Substitutions in a minibinder against a STAS/SEC14 domain-containing protein

The target is a STAS/SEC14 domain-containing protein from Aequorivita.

Target sequence: MEKKLLSDFCELYLYDTYSILRVFENQHIDIEKNDWIRANYKAHFGKRPFVVIADRRYPHTLDLDIYKNGKMRNKKGMAIVSTREAEKERALVEQKLFPHSFAFFEHLENARAWAQSFSFK

Starting minibinder sequence: NPELERLMRKVERMQRNGATSEEIEELQQQILRFLKAIGAVFILRNLKQVMADPDLTNEETLDELSNILTMVKYQMMQ

Modelled complex:
């Protein structure tokens, strides 16, 4: 089931087994904003395993503590989507903080294909 | 890419039929060499995490290897 959520800091798209998160320009994602995102993942996925696609179309910042304080046992993979070199460099840092499958794509459609084919066993 | 396809088929067969720890270790080395040959540094870190995780069962390891090869597939589709 597809669902779209809109807040003052992001768009959140929820599919059966994955999500797309698009944070708006010049936002800073702190623990409080990440808690809102996590609450919506819990409401939609429950305990079902899922993948997160972070579509980084717009420049923004994030508090890396969200990887420590925002852990979800059923979040089995992440993909970062961007064409910007700075985002690829940032993703290399984030990869070290996320102990599951972690991918980087330049195109959203490739990240979606990977997420849709993800093996959760 | 024929090497990618071969490796993906091998993982699929091993998922279906089961595999020994030694067969899985050999597969991991084949994938490691392949990732190094294509220069996939970002994806190589994923493989290193899988190889270093003592808590993964053989079945879970094969799933992670499948996800790694799928990652290569969709990055190669430019």
């Amino acid at each position: 089931m597809e669902k779209k959520l809109l807040s003052d800091f992001c768009e959140l798209y929820l599919y059966d087994t994955y999500s797309i998160l698009r944070v708006f320009e010049n936002q800073h994602i702190d623990i409080e904003k990440n808690d809102w995102i996590r609450a919506n993942y819990k409401a939609h996925f429950g305990k079902r395993p899922f993948v997160v696609i972070a579509d980084r179309r717009y420049p923004h910042t994030l508090d890396l503590d969200i990887y420590k304080n925002g852990k979800m046992r059923n979040k089995k993979g992440m993909a970062i989507v961007s064409t910007r070199e700075a985002e690829k460099e940032r993703a290399l840092v984030e990869q070290k903080l996320f102990p599951h499958s972690f991918a980087f794509f330049e195109h959203l459609e490739n990240a979606r294909a990977w997420a849709q084919s993800f093996s959760f066993k | 890419n024929p090497e990618l396809e071969r490796l993906m088929r091998k993982v699929e067969r091993m998922q279906r039929n089961g595999a020994t720890s030694e067969e899985i270790e050999e597969l991991q080395q084949q994938i490691l060499r392949f990732l190094k040959a294509i220069g996939a540094v970002f994806i190589l870190r994923n493989l290193k995490q899988v190889m270093a995780d003592p808590d993964l069962t053989n079945e879970e390891t094969l799933d992670e290897l499948s996800n790694i090869l799928t990652m290569v597939k969709y990055q190669m589709m430019q």

All structures and changes in binding described here are computed predictions, not measurements.

The first round tests Y74V, and its predicted effect on binding is detrimental. Tyr74, in helix 4 of the binder, lies against the target's Phe105, Ala113 and Trp114. Valine reaches the same residues, but its small, branched side chain probably covers the two aromatic groups less well. Elsewhere, hydrogen bonds to target Ser101 and Ser119 disappear. The starting design remains the parent sequence, the best so far and the basis for the next substitution.

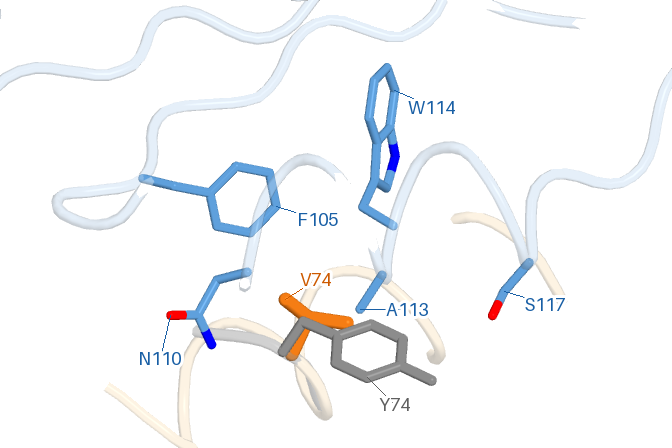
Y74V, with the old side chain in gray, the new one in orange and target residues, including Phe105 and Trp114, in blue. Here and below, any dashes link polar atoms that lie close in one sampled model; the text follows the consensus of the predictions, so the two can differ.

By the model's reckoning, the R45M+Y74R variant of round two is a far weaker binder than the parent sequence. The binder's Arg45, in helix 3, ordinarily hydrogen-bonds to target Gln95 and the backbone of Leu92, which a methionine side chain cannot do, while Y74R brings a charge to a largely nonpolar patch. The variant cannot be placed reliably on the target, so its contacts are unknown, and neither substitution can be blamed alone.

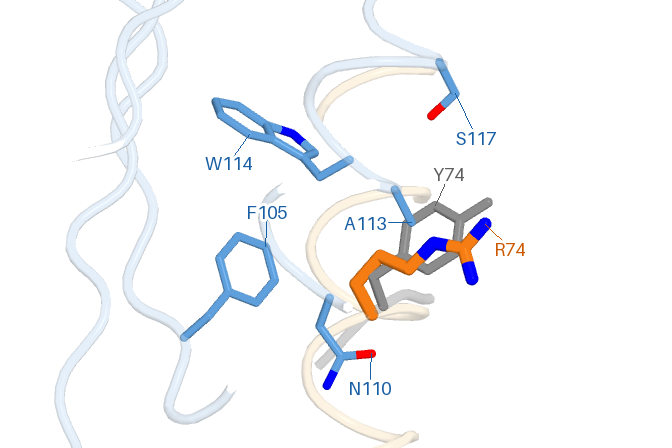
Y74R beside target Phe105, Ala113 and Trp114.

Following F42H in round three, the computed affinity for the target increases. Phe42, in binder helix 3, touches target Ala91, Leu92 and Gln95 on a helix and Phe102, Ala103 and Phe104 on a strand. Histidine covers less of this surface but adds a hydrogen bond to the Phe102 backbone, which may compensate for the smaller ring. F42H is carried forward.

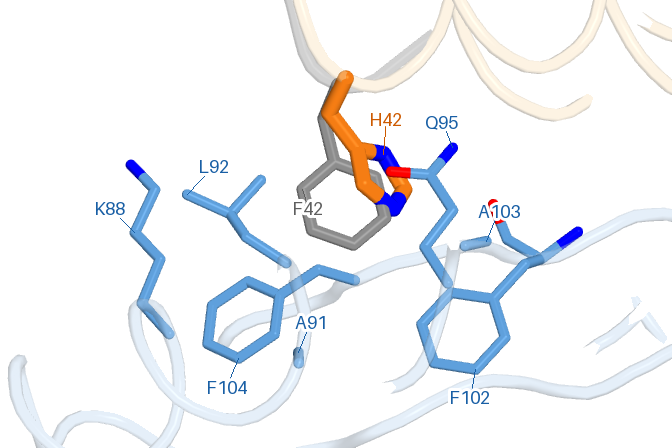
F42H among target Leu92, Gln95, Phe102 and Ala103.

Relative to the new parent sequence, Y74E in round four is expected to make a poorer binder. Glutamate still meets target Phe105, Ala113 and Trp114, and it forms hydrogen bonds with Asn110. These apparently do not repay the loss of the ring and the cost of drawing a carboxylate out of water. The binder keeps Tyr74.

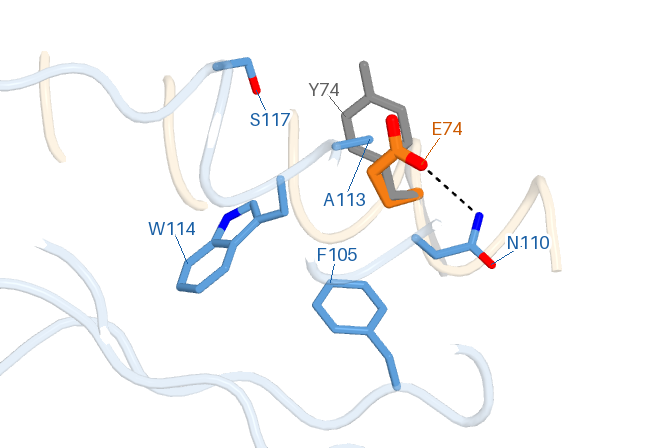
Y74E with target Phe105, Asn110 and Trp114.

In round five, the modelled effect of Q49R on binding is favorable. Gln49, in binder helix 3, rests on target Pro99 and hydrogen-bonds to the loop backbone at Pro99 and His100. Arginine lacks those bonds in this structure but lies along both residues, suggesting that its longer side chain covers the loop better. Q49R joins F42H in the parent sequence.

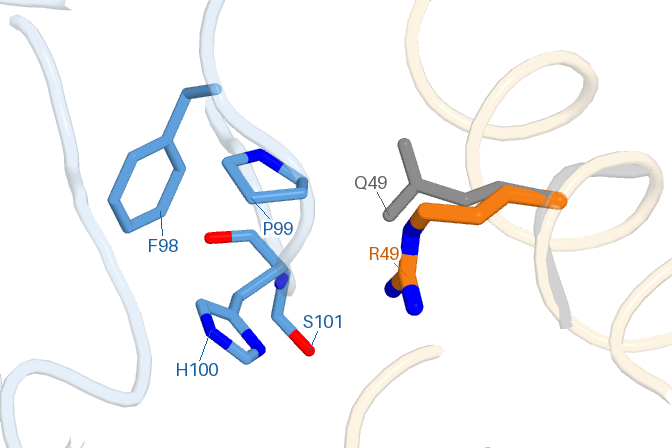
Q49R beside target Phe98, Pro99, His100 and Ser101.

The R45T variant of round six is predicted to bind more weakly than the parent sequence. The binder's Arg45 sits near the like charge of target Lys96, so replacing it might seem a relief. Threonine, however, retains only the contact with target Gln95 and loses the hydrogen bond to the Leu92 backbone. Arginine's reach seems to outweigh any repulsion, and it stays.

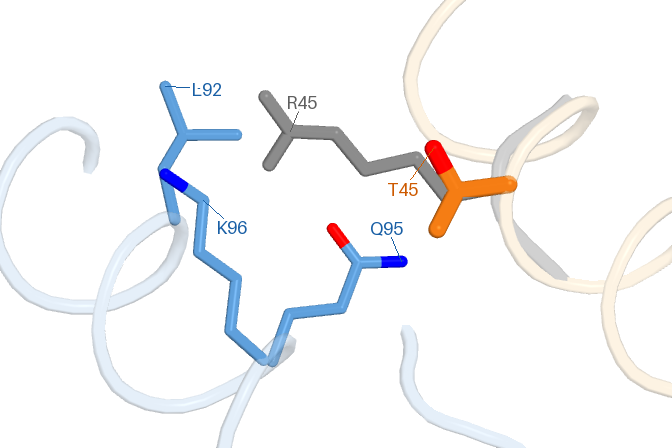
R45T with target Leu92, Gln95 and Lys96.

After M71I in round seven, predicted affinity is roughly maintained. Met71, in binder helix 4, nestles against target Phe102, Ala103 and Trp114, and isoleucine preserves the latter two contacts. The site appears to tolerate another hydrophobic shape of similar size, but with no clear gain the substitution is not adopted.

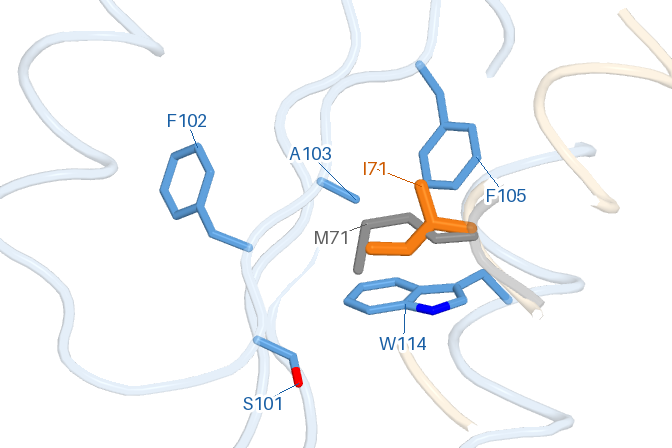
M71I among target Phe102, Ala103 and Trp114.

Round eight's E64D yields a binder computed to be about equivalent to the parent sequence. Glu64, in binder helix 4, forms a hydrogen bond with target Ser101 and a salt bridge with Lys121. The shorter aspartate gives up both and only grazes Ser101. These polar links may be worth little because water competes for them. Glu64 is retained.

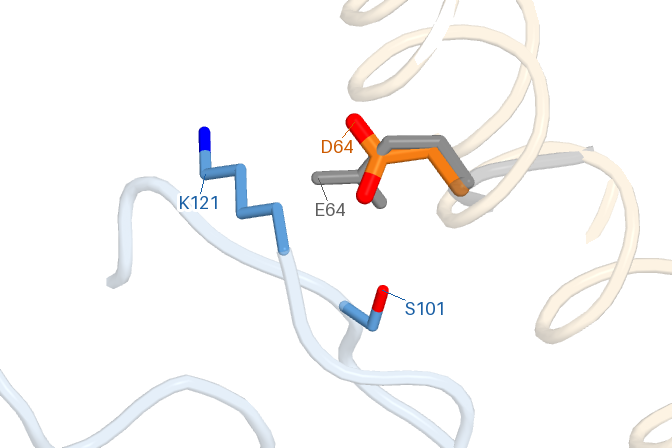
E64D with target Ser101 and Lys121.

In round nine, N67T has an unfavorable effect on predicted binding. Asn67, in binder helix 4, fits against target Phe118 and Ser119, hydrogen-bonding through its side chain to the Ser119 backbone and through its own backbone to Trp114. Threonine keeps the Trp114 and Phe118 contacts but bonds to target Ser101 in place of Ser119. The exchange appears unequal, and the parent sequence stands.

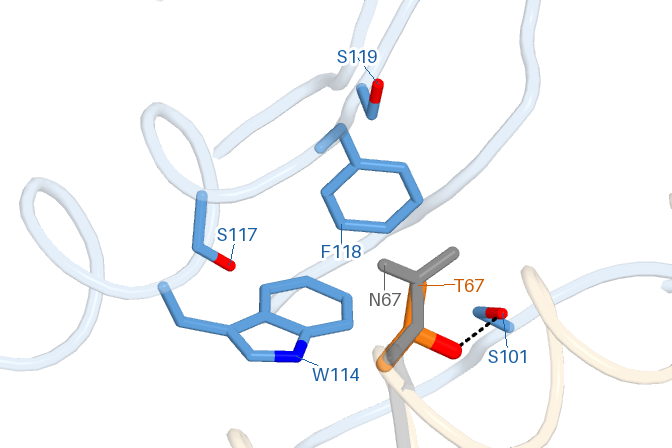
N67T among target Ser101, Trp114, Phe118 and Ser119.

The model rates the E60R variant of round ten a weaker binder than the parent sequence. Glu60, in binder helix 4, leans on target Lys121, whereas arginine makes only glancing contact with Lys121 and Lys76. Placing a positive charge near these target lysines plausibly explains the loss, and the substitution is dropped.

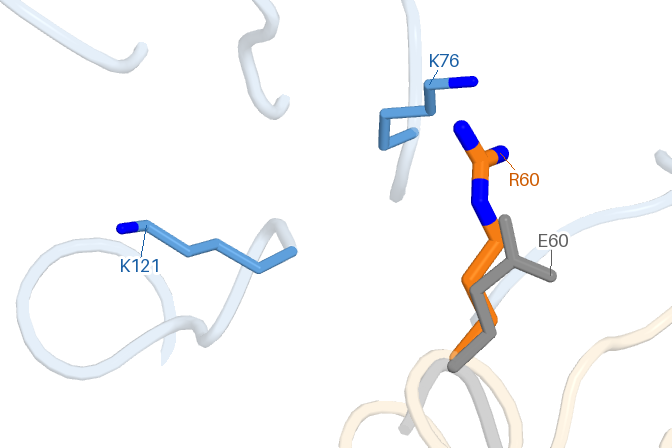
E60R with target Lys76 and Lys121.

With D63W+Y74H in round eleven, computed affinity falls sharply. In binder helix 4, Asp63 touches target Ser119 and Lys121; the bulky tryptophan shifts to Phe120 and Lys121 and bonds to the latter's backbone. The binder's His74 keeps tyrosine's neighbors with a smaller, more polar ring, and its Asn67 loses the backbone bond to target Trp114. Either substitution could unsettle helix 4, and neither is kept.

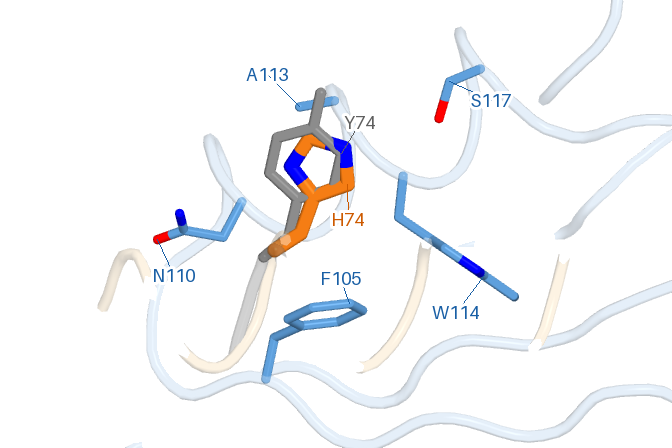
Y74H beside target Phe105, Ala113 and Trp114.

Relative to the parent sequence, H42F+D63A in round twelve is predicted to make a far better binder. In the parent sequence as now modelled, His42 contacts only target Ala91, Leu92 and Gln95. The restored phenylalanine also spans the strand residues Phe102, Ala103 and Phe104. The binder's Ala63 touches target Ser119 and Lys121 as aspartate did, but has no charge to desolvate. Binder Arg45 also gains a hydrogen bond to target Gln95 and a contact with Lys96.

Because histidine was preferred at position 42 in round three, the gain cannot simply be assigned to phenylalanine, and D63A is not tested alone. Both are carried forward, together with Q49R.

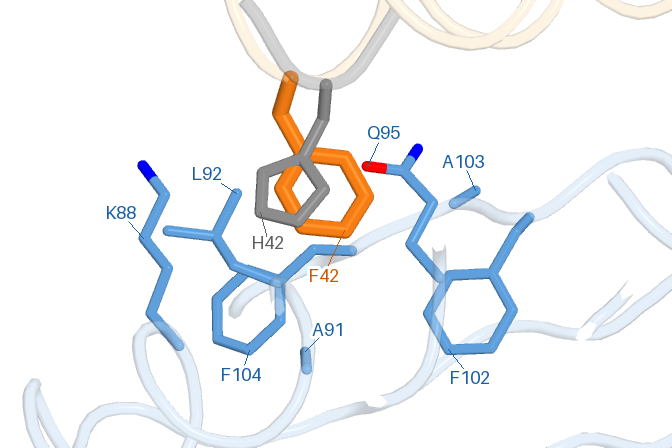
H42F among target Ala91, Leu92, Gln95, Phe102 and Phe104.

In round thirteen, the computed effect of N67F+Q78H on binding is strongly detrimental. The binder's Phe67 settles against target Ser101, Trp114 and Phe118 but forfeits the bond to the Ser119 backbone. Gln78, at the binder's C-terminus, contacts target Phe105, Glu106, His107 and Asn110 and bonds to the backbone of Glu106 and His107, whereas histidine merely brushes His107. Both amides thus give up a hold on the target's main chain, though their shares of the loss are unknown. The pair is discarded.

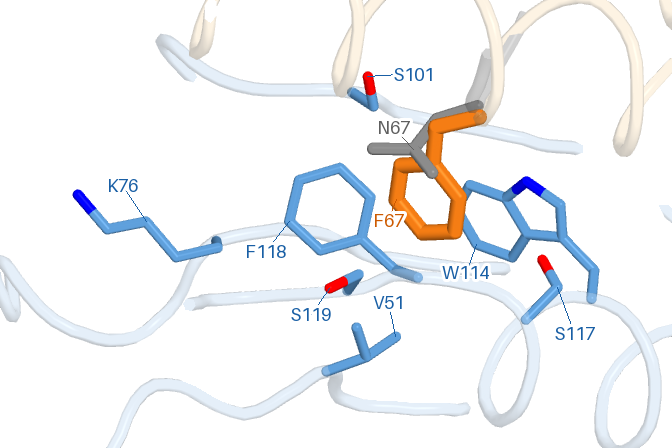
N67F with target Ser101, Trp114, Phe118 and Ser119.

By the model's estimate, the N67E variant of round fourteen binds far more weakly than the parent sequence. Glutamate holds on to target Phe118 alone, losing the hydrogen bonds to Trp114 and Ser119. Unlike an amide, its carboxylate cannot donate a hydrogen bond, and it is probably costly to bury beside aromatic rings. The binder keeps Asn67.

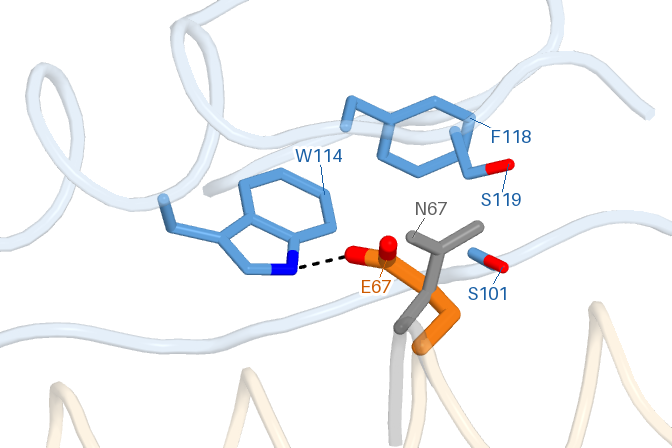
N67E beside target Trp114, Phe118 and Ser119.

Expected affinity is essentially unchanged following R16K in round fifteen. Position 16 lies in binder helix 1, where neither arginine nor lysine makes lasting contact with the target. A swap that conserves charge away from the interface has little to alter, and it is not carried forward.

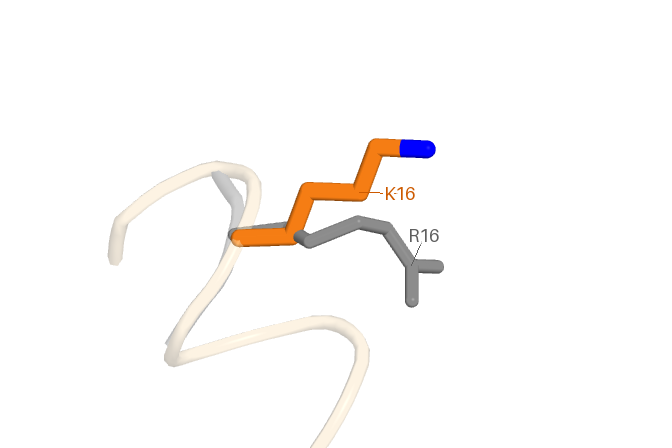
R16K, with no target residue near enough to be drawn.

In round sixteen, N46S+M77Q makes a poorer binder than the parent sequence, according to the prediction. Asn46, in binder helix 3, hydrogen-bonds to the strand backbone at target Phe102, while the shorter serine bonds to Gln95 instead. Binder position 77, in helix 4, only skims target Asn110 with either side chain. The lost strand bond is a plausible cause, but the two substitutions are not separated, and both are set aside.

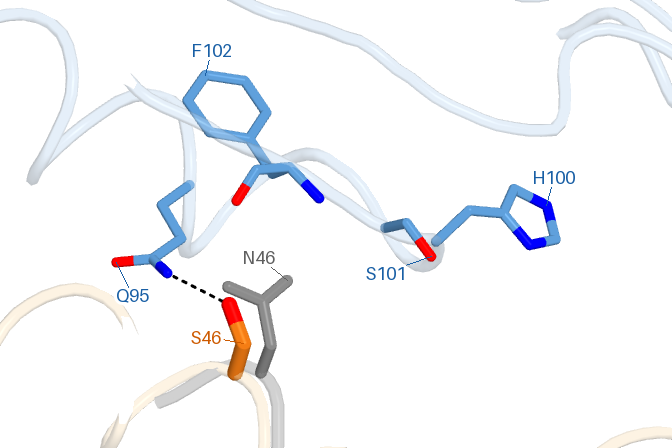
N46S with target Gln95 and Phe102.

The predicted effect of N67I in round seventeen is a large loss of binding. Isoleucine presses against target Trp114 and Phe118 and preserves the bond from its own backbone to Trp114, but it cannot reproduce asparagine's bond to Ser119. Hydrophobic contact seems a poor replacement even among aromatic neighbors, and the parent sequence is unchanged.

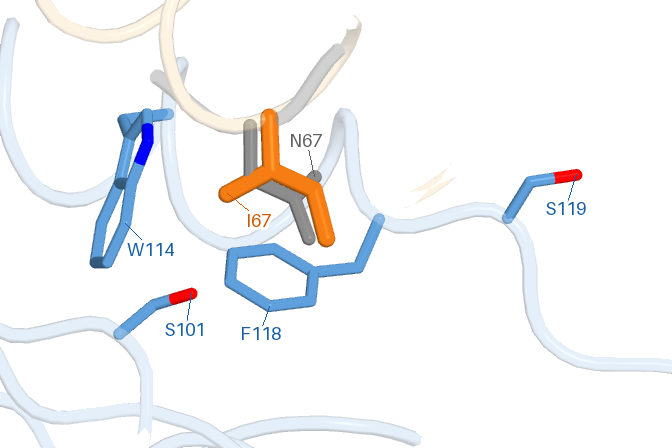
N67I among target Trp114, Phe118 and Ser119.

The N67V variant of round eighteen is modelled as a much weaker binder than the parent sequence. Valine makes the same contacts as isoleucine and likewise leaves the backbone of target Ser119 without asparagine's bond. Since a smaller side chain also fares badly, excess bulk is unlikely to be the whole explanation. It is not adopted.

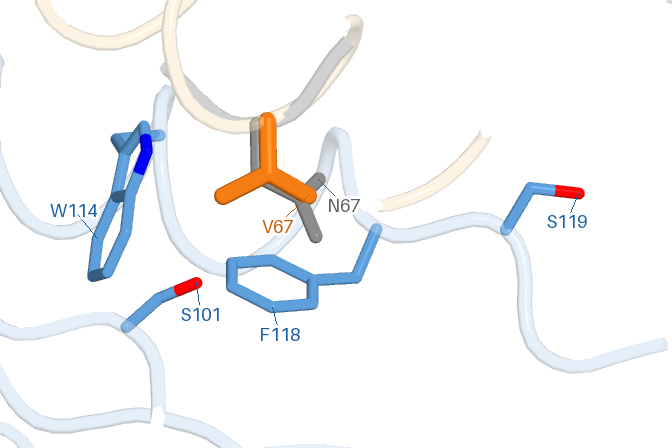
N67V beside target Trp114, Phe118 and Ser119.

Following N67H in round nineteen, computed affinity decreases. Like threonine, histidine keeps the contacts with target Trp114 and Phe118 and trades the Ser119 bond for one to Ser101. Both lose less than the other replacements, although threonine was compared with an earlier parent sequence. A neutral polar side chain may therefore recover part of what asparagine provides. Asn67 stays in the binder.

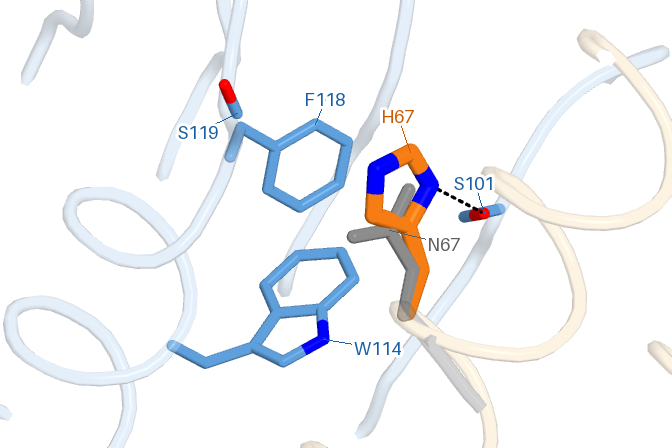
N67H with target Ser101, Trp114, Phe118 and Ser119.

The best design overall is that of round twelve, which is predicted to bind far better than the start. With position 42 returned to phenylalanine, its net change is Q49R+D63A.

Final sequence: NPELERLMRKVERMQRNGATSEEIEELQQQILRFLKAIGAVFILRNLKRVMADPDLTNEETLAELSNILTMVKYQMMQ

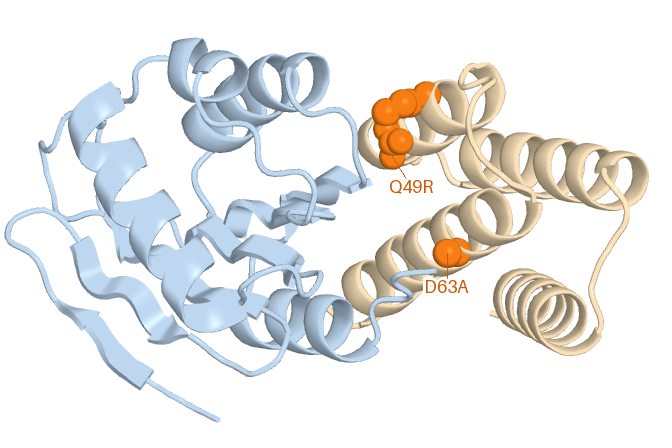
The final complex, with the target in pale blue, the binder in pale orange and the side chains that differ from the start as orange spheres.

The predictions favor a binder that presents hydrophobic side chains from helices 3 and 4. Its Phe42 bridges the target's helix and strand, although histidine is preferred there in the starting background. Position 71 accepts methionine or isoleucine against target Ala103 and Trp114. Position 74 favors tyrosine against target Phe105 and Trp114: valine and glutamate do worse, as do the double substitutions containing arginine or histidine.

Around this core, the predictions favor hydrogen bonds to the target's backbone. The clearest case is binder Asn67 with target Ser119, where every replacement tried is poorer, and aliphatic or acidic ones especially so. Binder Arg45 reaches target Leu92, and Arg49 covers target Pro99 and His100, bonding to their backbone in the final complex. The binder's Asn46 and Gln78 also appear worth keeping, on the weaker evidence of paired substitutions. Near target Lys121, the favored binder has a small, neutral Ala63, tolerates either acidic residue at position 64, and avoids arginine at position 60.